Engineer: The target is apolipoprotein B mRNA editing enzyme catalytic subunit 3C, from Phyllostomidae: MEPWPSLHPKTYTTNFHNRLFAHGLNNTYLCFQVEKKKYNFPNPCYQGIFRNQPSYLQYIYRVEPLHAEQCFLSWFNDKYPSPHADYHVTWYMSWSPCSECAEEVVSFLGERENVSLSISASRLYKCDDQNQQEGLRLLEQAGAEVAMMSPEDFEYCWDNFVDNSGRSFTYWKGIRRNYYALVDKLKEILWG

The starting design is a 64-residue minibinder: SLEESRKKVEKMYEELEQSGVIPNSKEQKKLDKKFISVLKKYPNPKDVEKAFKELEEVANEFKQ

Predicted structure:
Amino acid sequence: MEPWPSLHPKTYTTNFHNRLFAHGLNNTYLCFQVEKKKYNFPNPCYQGIFRNQPSYLQYIYRVEPLHAEQCFLSWFNDKYPSPHADYHVTWYMSWSPCSECAEEVVSFLGERENVSLSISASRLYKCDDQNQQEGLRLLEQAGAEVAMMSPEDFEYCWDNFVDNSGRSFTYWKGIRRNYYALVDKLKEILWG
Amino acid sequence: SLEESRKKVEKMYEELEQSGVIPNSKEQKKLDKKFISVLKKYPNPKDVEKAFKELEEVANEFKQ
Repeated sequence: MEPWPSLHPKTYTTNFHNRLFAHGLNNTYLCFQVEKKKYNFPNPCYQGIFRNQPSYLQYIYRVEPLHAEQCFLSWFNDKYPSPHADYHVTWYMSWSPCSECAEEVVSFLGERENVSLSISASRLYKCDDQNQQEGLRLLEQAGAEVAMMSPEDFEYCWDNFVDNSGRSFTYWKGIRRNYYALVDKLKEILWG
Repeated sequence: SLEESRKKVEKMYEELEQSGVIPNSKEQKKLDKKFISVLKKYPNPKDVEKAFKELEEVANEFKQ
């Protein structure tokens, strides 16, 4: 499955809004960047977007649709099959990984010692669920950075992943207050 | 072939999503539900052209 080059502005603002009570946002969007570490200066990175596969695919292929994380891992393994370079991967996600995907990512990082991963999520998926909390802890223990998207991260993603027609990012009401609340919750999960 | 027909359906869905006409999960659930309904109506791969034609009608409803 090939990643998308950009998101529609309405899709971005709807799905990446960091409201604390995000009822009815059932899709996960994953904006990624892959950088080579062989150079001591930033290089143009390969980037793209995955979404969790739609449920209708189950009726075509008779298999469970992949989560956005699984789409990336499958794509990355196909595109970079050998460990001939060191890579930094950055994920900007509308939801943090579920526990099952967290375990798959941990396995991937253990097998691909040439890959480092930073995850910045807009919102925490089922943040009161003990299994989901443990998944986030396992990611950090495996060496992944796990963080919440800051207002500056939302602006960065608007500038770099959204077909924005040259328009500047408009900070939504409560963006920074929600960020601080989510950061506090994440700290509780990871260190509390 | 069956694989070509399946990829046509996937491309149709992706074009709808990339156009921004389904920005929220409520509209996406409606689209998914209609796609599934058509696919259940035509389970035989030999009926794929009939399924595709009905899916085009669904897609056109969401574009307007």

Where does it sit?

Analyst: Binder helices 1 and 2 lie against a hydrophobic target stretch that includes P54, Y56, L57, Y59, I60 and Y61. Binder E17 meets target W4, Y29 and R51, while the loop between those helices reaches target K10 and N15. All structures and effects on binding here are computed, not measured, with each verdict reflecting how a structure prediction model rates the interface.

Engineer: What does E10->L + Y13->H do in helix 1?

Analyst: It ranks far higher than the start and becomes the incumbent. L10 gives up glutamate's contact with target Y61, keeps L57 and adds P54. H13 still rests against target P54 and Y56, and gains a hydrogen bond to Y56. Binder L2 and S5 pick up target Y61, while R6 and V9 leave target I60. Leucine plausibly suits this nonpolar surface, but either mutation could drive the gain.

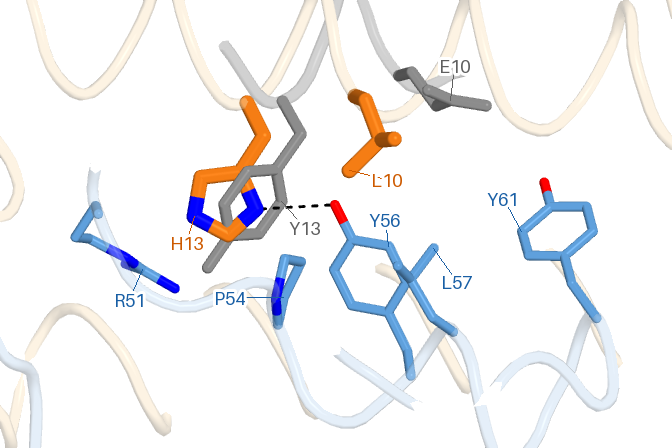
E10->L + Y13->H near target P54, Y56, L57 and Y61, with old side chains gray, new ones orange and target residues blue. These views use one predicted model apiece and draw its polar contacts as dashes; the discussion ignores those that don't recur across predictions.

Engineer: And L10->M + F35->L?

Analyst: That candidate ranks lower. M10 holds target L57 but loses P54, and L35 in helix 2 still touches target Y56. The flexible methionine or the smaller leucine may fit less snugly.

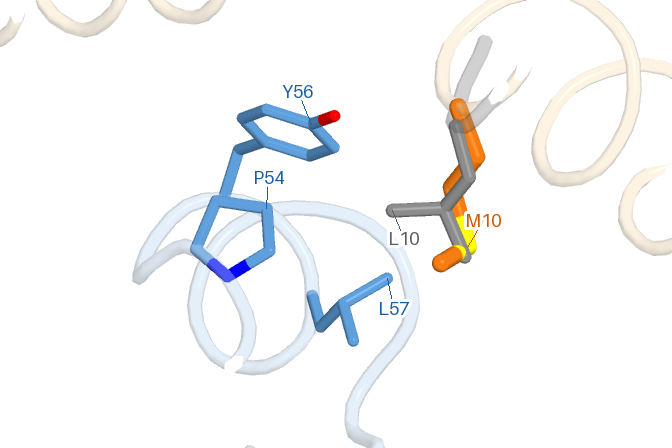
L10->M beside target P54, Y56 and L57.

Engineer: How about E14->K + Q28->E + K40->R?

Analyst: It is inferior by the score. In helix 2, E28 keeps the hydrogen bond to target N27 and trades the one to Y29 for a salt bridge with R51. Positions 14 and 40 stay on target W4 and I60 respectively. These contacts don't explain the drop.

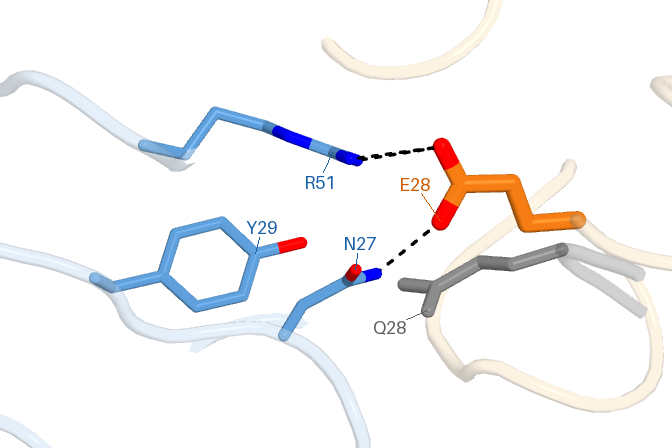
Q28->E with target N27, Y29 and R51.

Engineer: What happens with H13->F + D32->Y + F35->M?

Analyst: It ranks far lower, with no reliable placement on the target. All three original residues touch target Y56. Phenylalanine cannot make histidine's hydrogen bond there and tyrosine may crowd the site, though both explanations are inferences.

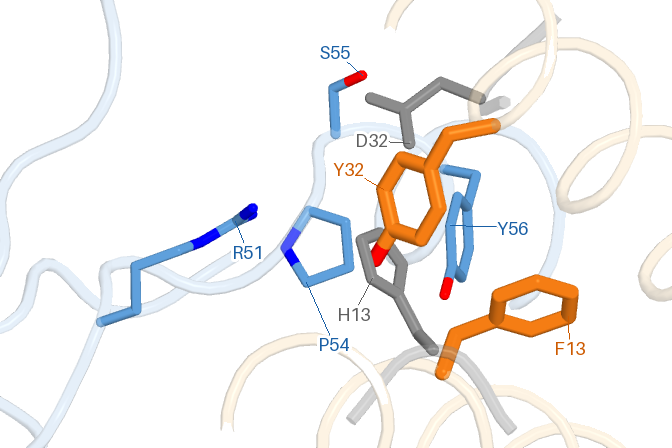
H13->F + D32->Y laid onto the incumbent's pose, near target P54, S55 and Y56.

Engineer: And P23->F + Q28->S?

Analyst: This pair ranks higher and is carried forward. In the loop, F23 keeps proline's contact with target K10 and the backbone hydrogen bond to N15, and also covers T11 and T14. S28 hydrogen-bonds to target N27 and R51, where glutamine reaches N27 and Y29. The larger ring probably buries more surface, but its share can't be separated from serine's.

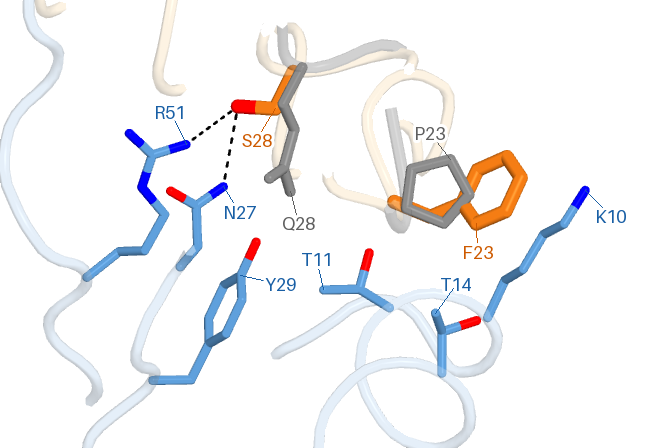
P23->F + Q28->S among target K10, T11, T14, N27, Y29 and R51.

Engineer: What about H13->K + F62->Y?

Analyst: By the score it is far inferior, and its pose is uncertain. F62 in helix 3 has no lasting target contact, so suspicion falls on replacing the histidine ring at target P54 and Y56 with a flexible, charged chain.

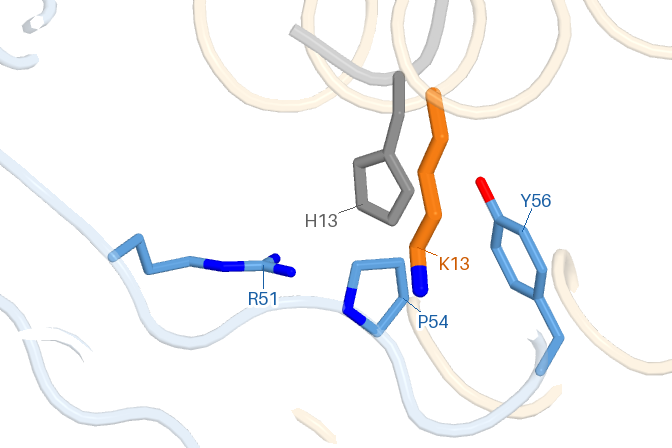
H13->K near target R51, P54 and Y56.

Engineer: How does E17->Y + S19->P fare?

Analyst: It ranks far below the incumbent, without a dependable pose. Tyrosine cannot reproduce E17's salt bridge with target R51. S19 only grazes target H8, but proline could distort the end of helix 1.

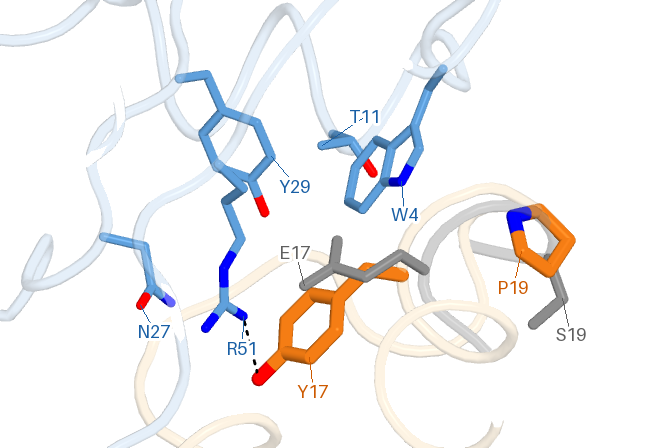
E17->Y + S19->P with target W4, Y29 and R51.

Engineer: And E14->Y + S19->R + I36->P?

Analyst: The candidate ranks far lower. Y14 extends from target W4 to R51 and P54, and R19 stays peripheral. P36 keeps target Y59 but swaps Y56 for I60, while binder L10 and F23 lose target Y56 and T14 respectively. Proline lacks a backbone NH and may disrupt helix 2, outweighing the added contacts.

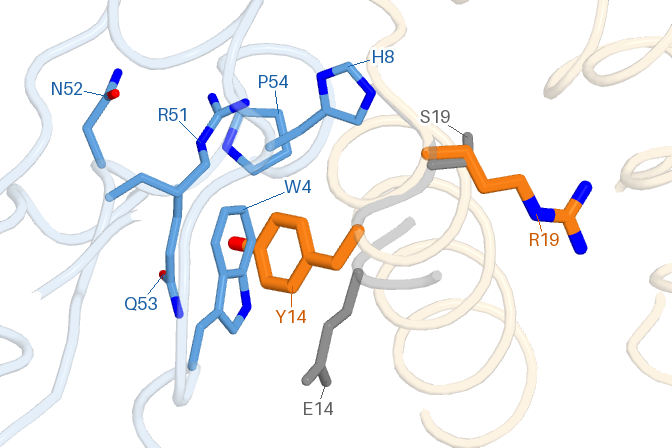
E14->Y + S19->R near target W4, H8, R51 and P54.

Engineer: What comes of V9->H + F23->I?

Analyst: A far lower rank, and no trustworthy pose. Histidine puts a larger, polar group where V9 meets target Y56, and isoleucine may not span target K10, T11 and T14 as the ring does.

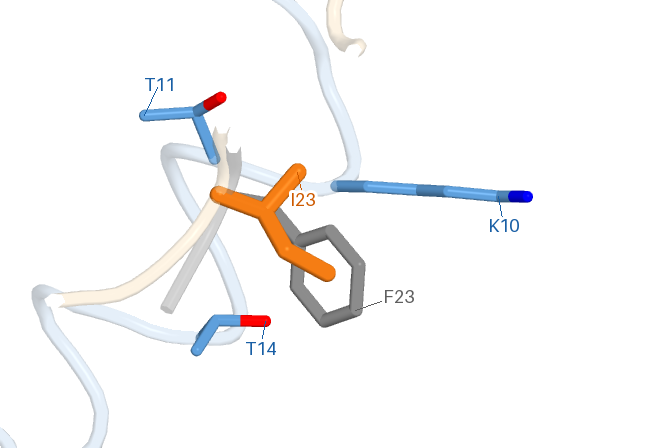
F23->I beside target K10, T11 and T14.

Engineer: And S19->R + F35->D?

Analyst: It is far inferior by the score and can't be placed with confidence. Since S19 is marginal to the interface, the likelier cause is a charge replacing F35's hydrophobic contact with target Y56.

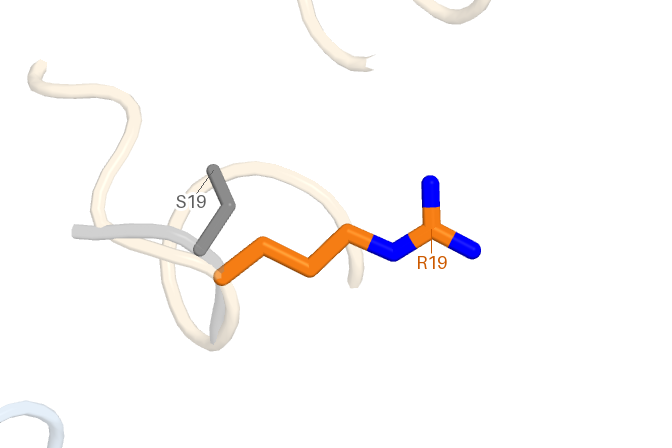
S19->R, with no target residue close enough to draw.

Engineer: How about Q18->M + F35->I?

Analyst: It ranks about level, so the incumbent stays. M18 exchanges a hydrogen bond to the target S6 backbone for packing against W4. I35 still meets target Y56, suggesting that this position can do without an aromatic ring.

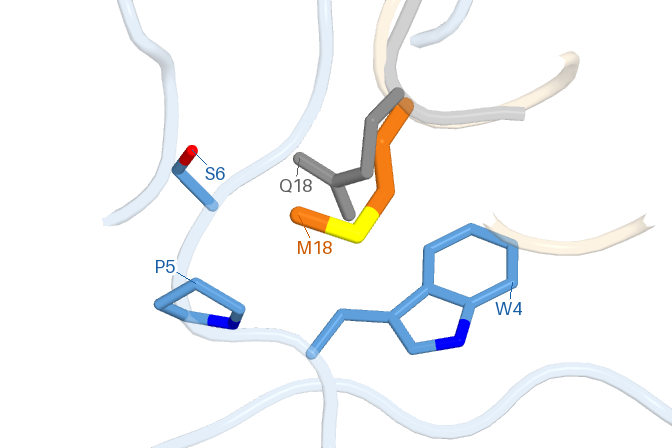
Q18->M near target W4, P5 and S6.

Engineer: What does R6->W + E17->W + K29->Q do?

Analyst: It ranks much lower. Position 6 moves from target L57 and Y61 to I60, and binder L2 and S5 also lose Y61. W17 spreads over target W4, L7, Y29 and R51, but forfeits the salt bridge and the Y29 hydrogen bond. Position 29 hardly touches the target either way. Bulk seems a poor substitute for matched polar groups.

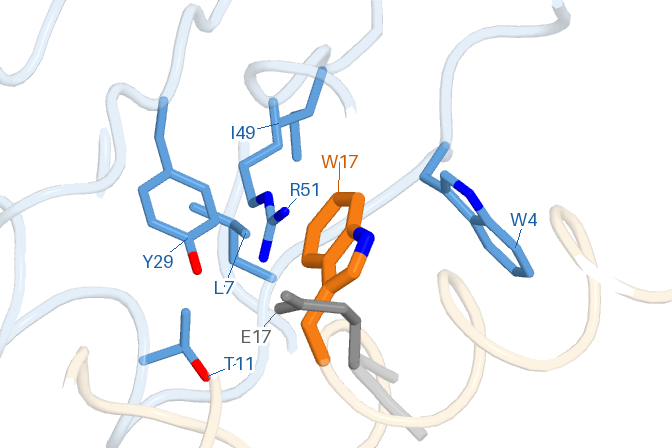
E17->W among target W4, L7, T11, Y29 and R51.

Engineer: And D32->I + F35->W?

Analyst: The score is essentially unchanged, and neither mutation is kept. I32 settles against target P54 and Y56, which aspartate only brushes, and W35 stays on Y56. Binder S28 loses its hydrogen bonds to target N27 and R51, so gains and losses may cancel.

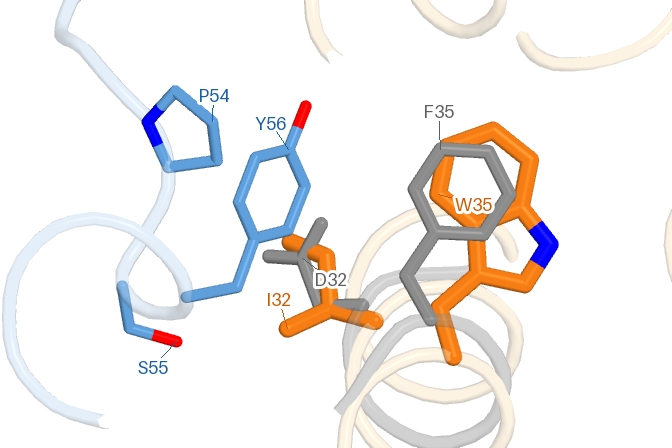
D32->I + F35->W beside target P54, S55 and Y56.

Engineer: What about E17->K + S28->R + D32->L?

Analyst: That ranks far lower, with its pose unresolved. E17 and S28 both engage target R51, so making them positive probably brings repulsion. The effect of L32, at a position that only skims the target, is unclear.

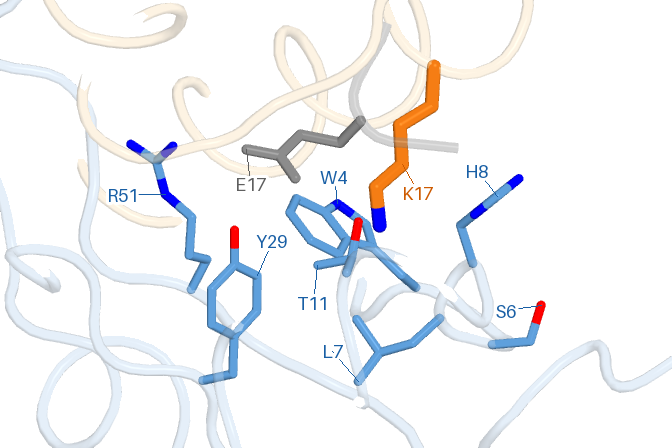
E17->K laid onto the incumbent's pose, near target W4, Y29 and R51.

Engineer: How does E17->S + F23->Y + F35->V compare?

Analyst: It is far inferior by the score. Y23 and V35 preserve their predecessors' contacts, whereas S17 keeps target W4 but loses Y29 and R51. Short, neutral serine is the natural suspect, though binder L10 also slips off target Y56.

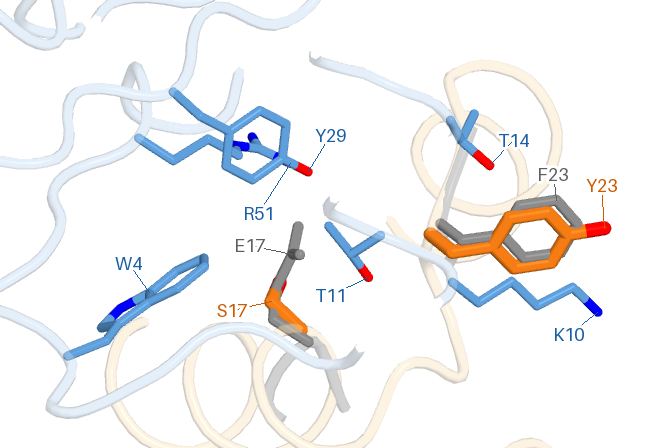
F23->Y + E17->S with target W4, K10, T11, T14, Y29 and R51.

Engineer: And N24->L + D32->S?

Analyst: This candidate ranks far lower and has no convincing pose. Loop residue N24 merely brushes target T14, and D32 is similarly loose against target P54, S55 and Y56, so the contacts leave the result unexplained.

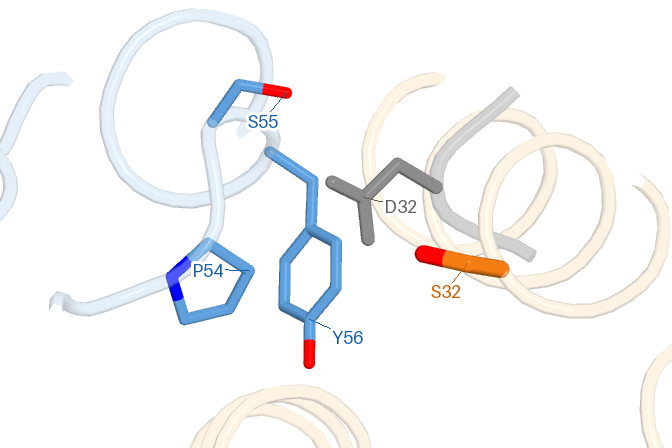
D32->S laid onto the incumbent's pose, beside target P54, S55 and Y56.

Engineer: What happens with S5->T + E17->Y + L39->F?

Analyst: It ranks lower. T5 loses the hydrogen bond to target Y61. Y17 lies against target W4 and R51 without the salt bridge or the bond to Y29, and binder H13 loses its bond to target Y56. F39 adds target Y56 to its I60 contact, apparently too little to compensate.

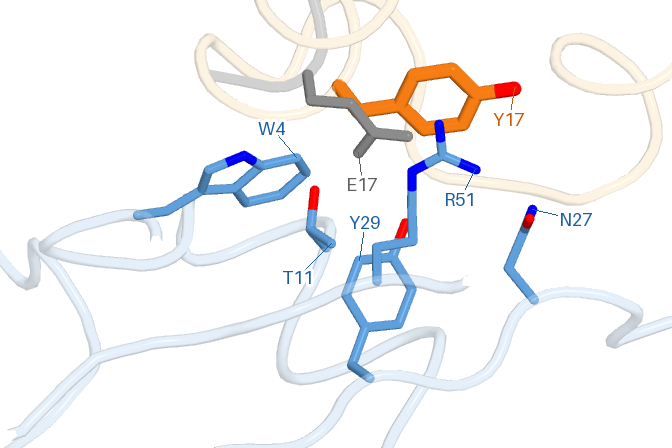
E17->Y near target W4, Y29 and R51.

Engineer: And P45->D + V48->L + E49->S?

Analyst: It is superior by the score and becomes the incumbent. None of the original residues, all in helix 3, steadily touches the target. Now D45 forms a salt bridge with target R62 and L48 rests on target I60, while S49 remains unengaged. Binder E3 takes over target Y61 from L2 and S5. Complementary charge and a longer hydrophobic side chain plausibly widen the interface, though neither is tested alone.

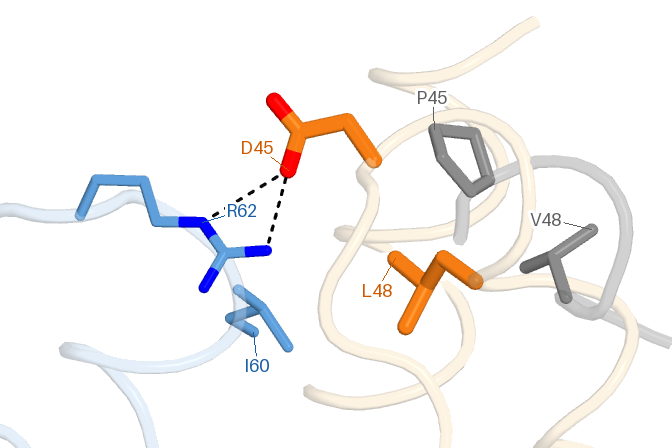
P45->D + V48->L with target I60 and R62, the old binder laid onto the new pose.

Engineer: Which design is best overall?

Analyst: The one carrying E10->L + Y13->H + P23->F + Q28->S + P45->D + V48->L + E49->S. It ranks far above the start, and its interface is confidently predicted.

Its sequence is: SLEESRKKVLKMHEELEQSGVIFNSKESKKLDKKFISVLKKYPNDKDLSKAFKELEEVANEFKQ

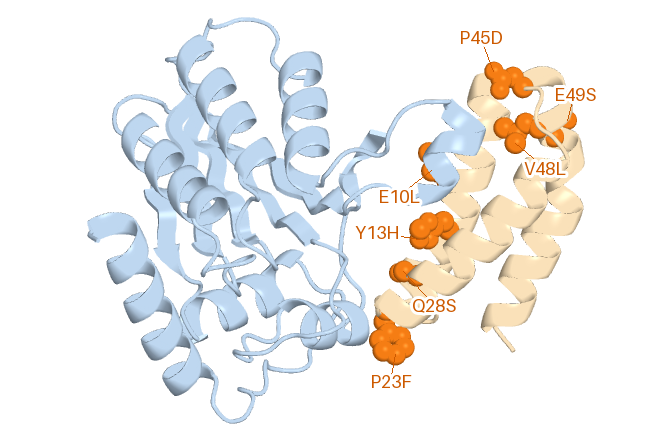
The final complex, target pale blue and binder pale orange, with side chains that differ from the start as orange spheres.

Engineer: So what does this target want from a binder?

Analyst: The predictions favor hydrophobic cover over target Y56, Y59 and I60, supplied by binder V9, L10, F35, I36, L39 and L48, with H13 both packing and hydrogen-bonding at Y56. Position 35 appears to accept isoleucine or tryptophan too. They favor acidic residues facing the target's arginines, E17 at R51 and D45 at R62, along with a small polar S28 at target N27 and R51 and an aromatic F23 across target K10, T11 and T14.

Every candidate that replaces E17 or H13 ranks lower. The predictions also argue against positive charge near target R51, aspartate at binder position 35 and new prolines in the contacting helices. Because the mutations come in groups, each of these single-position preferences remains an inference.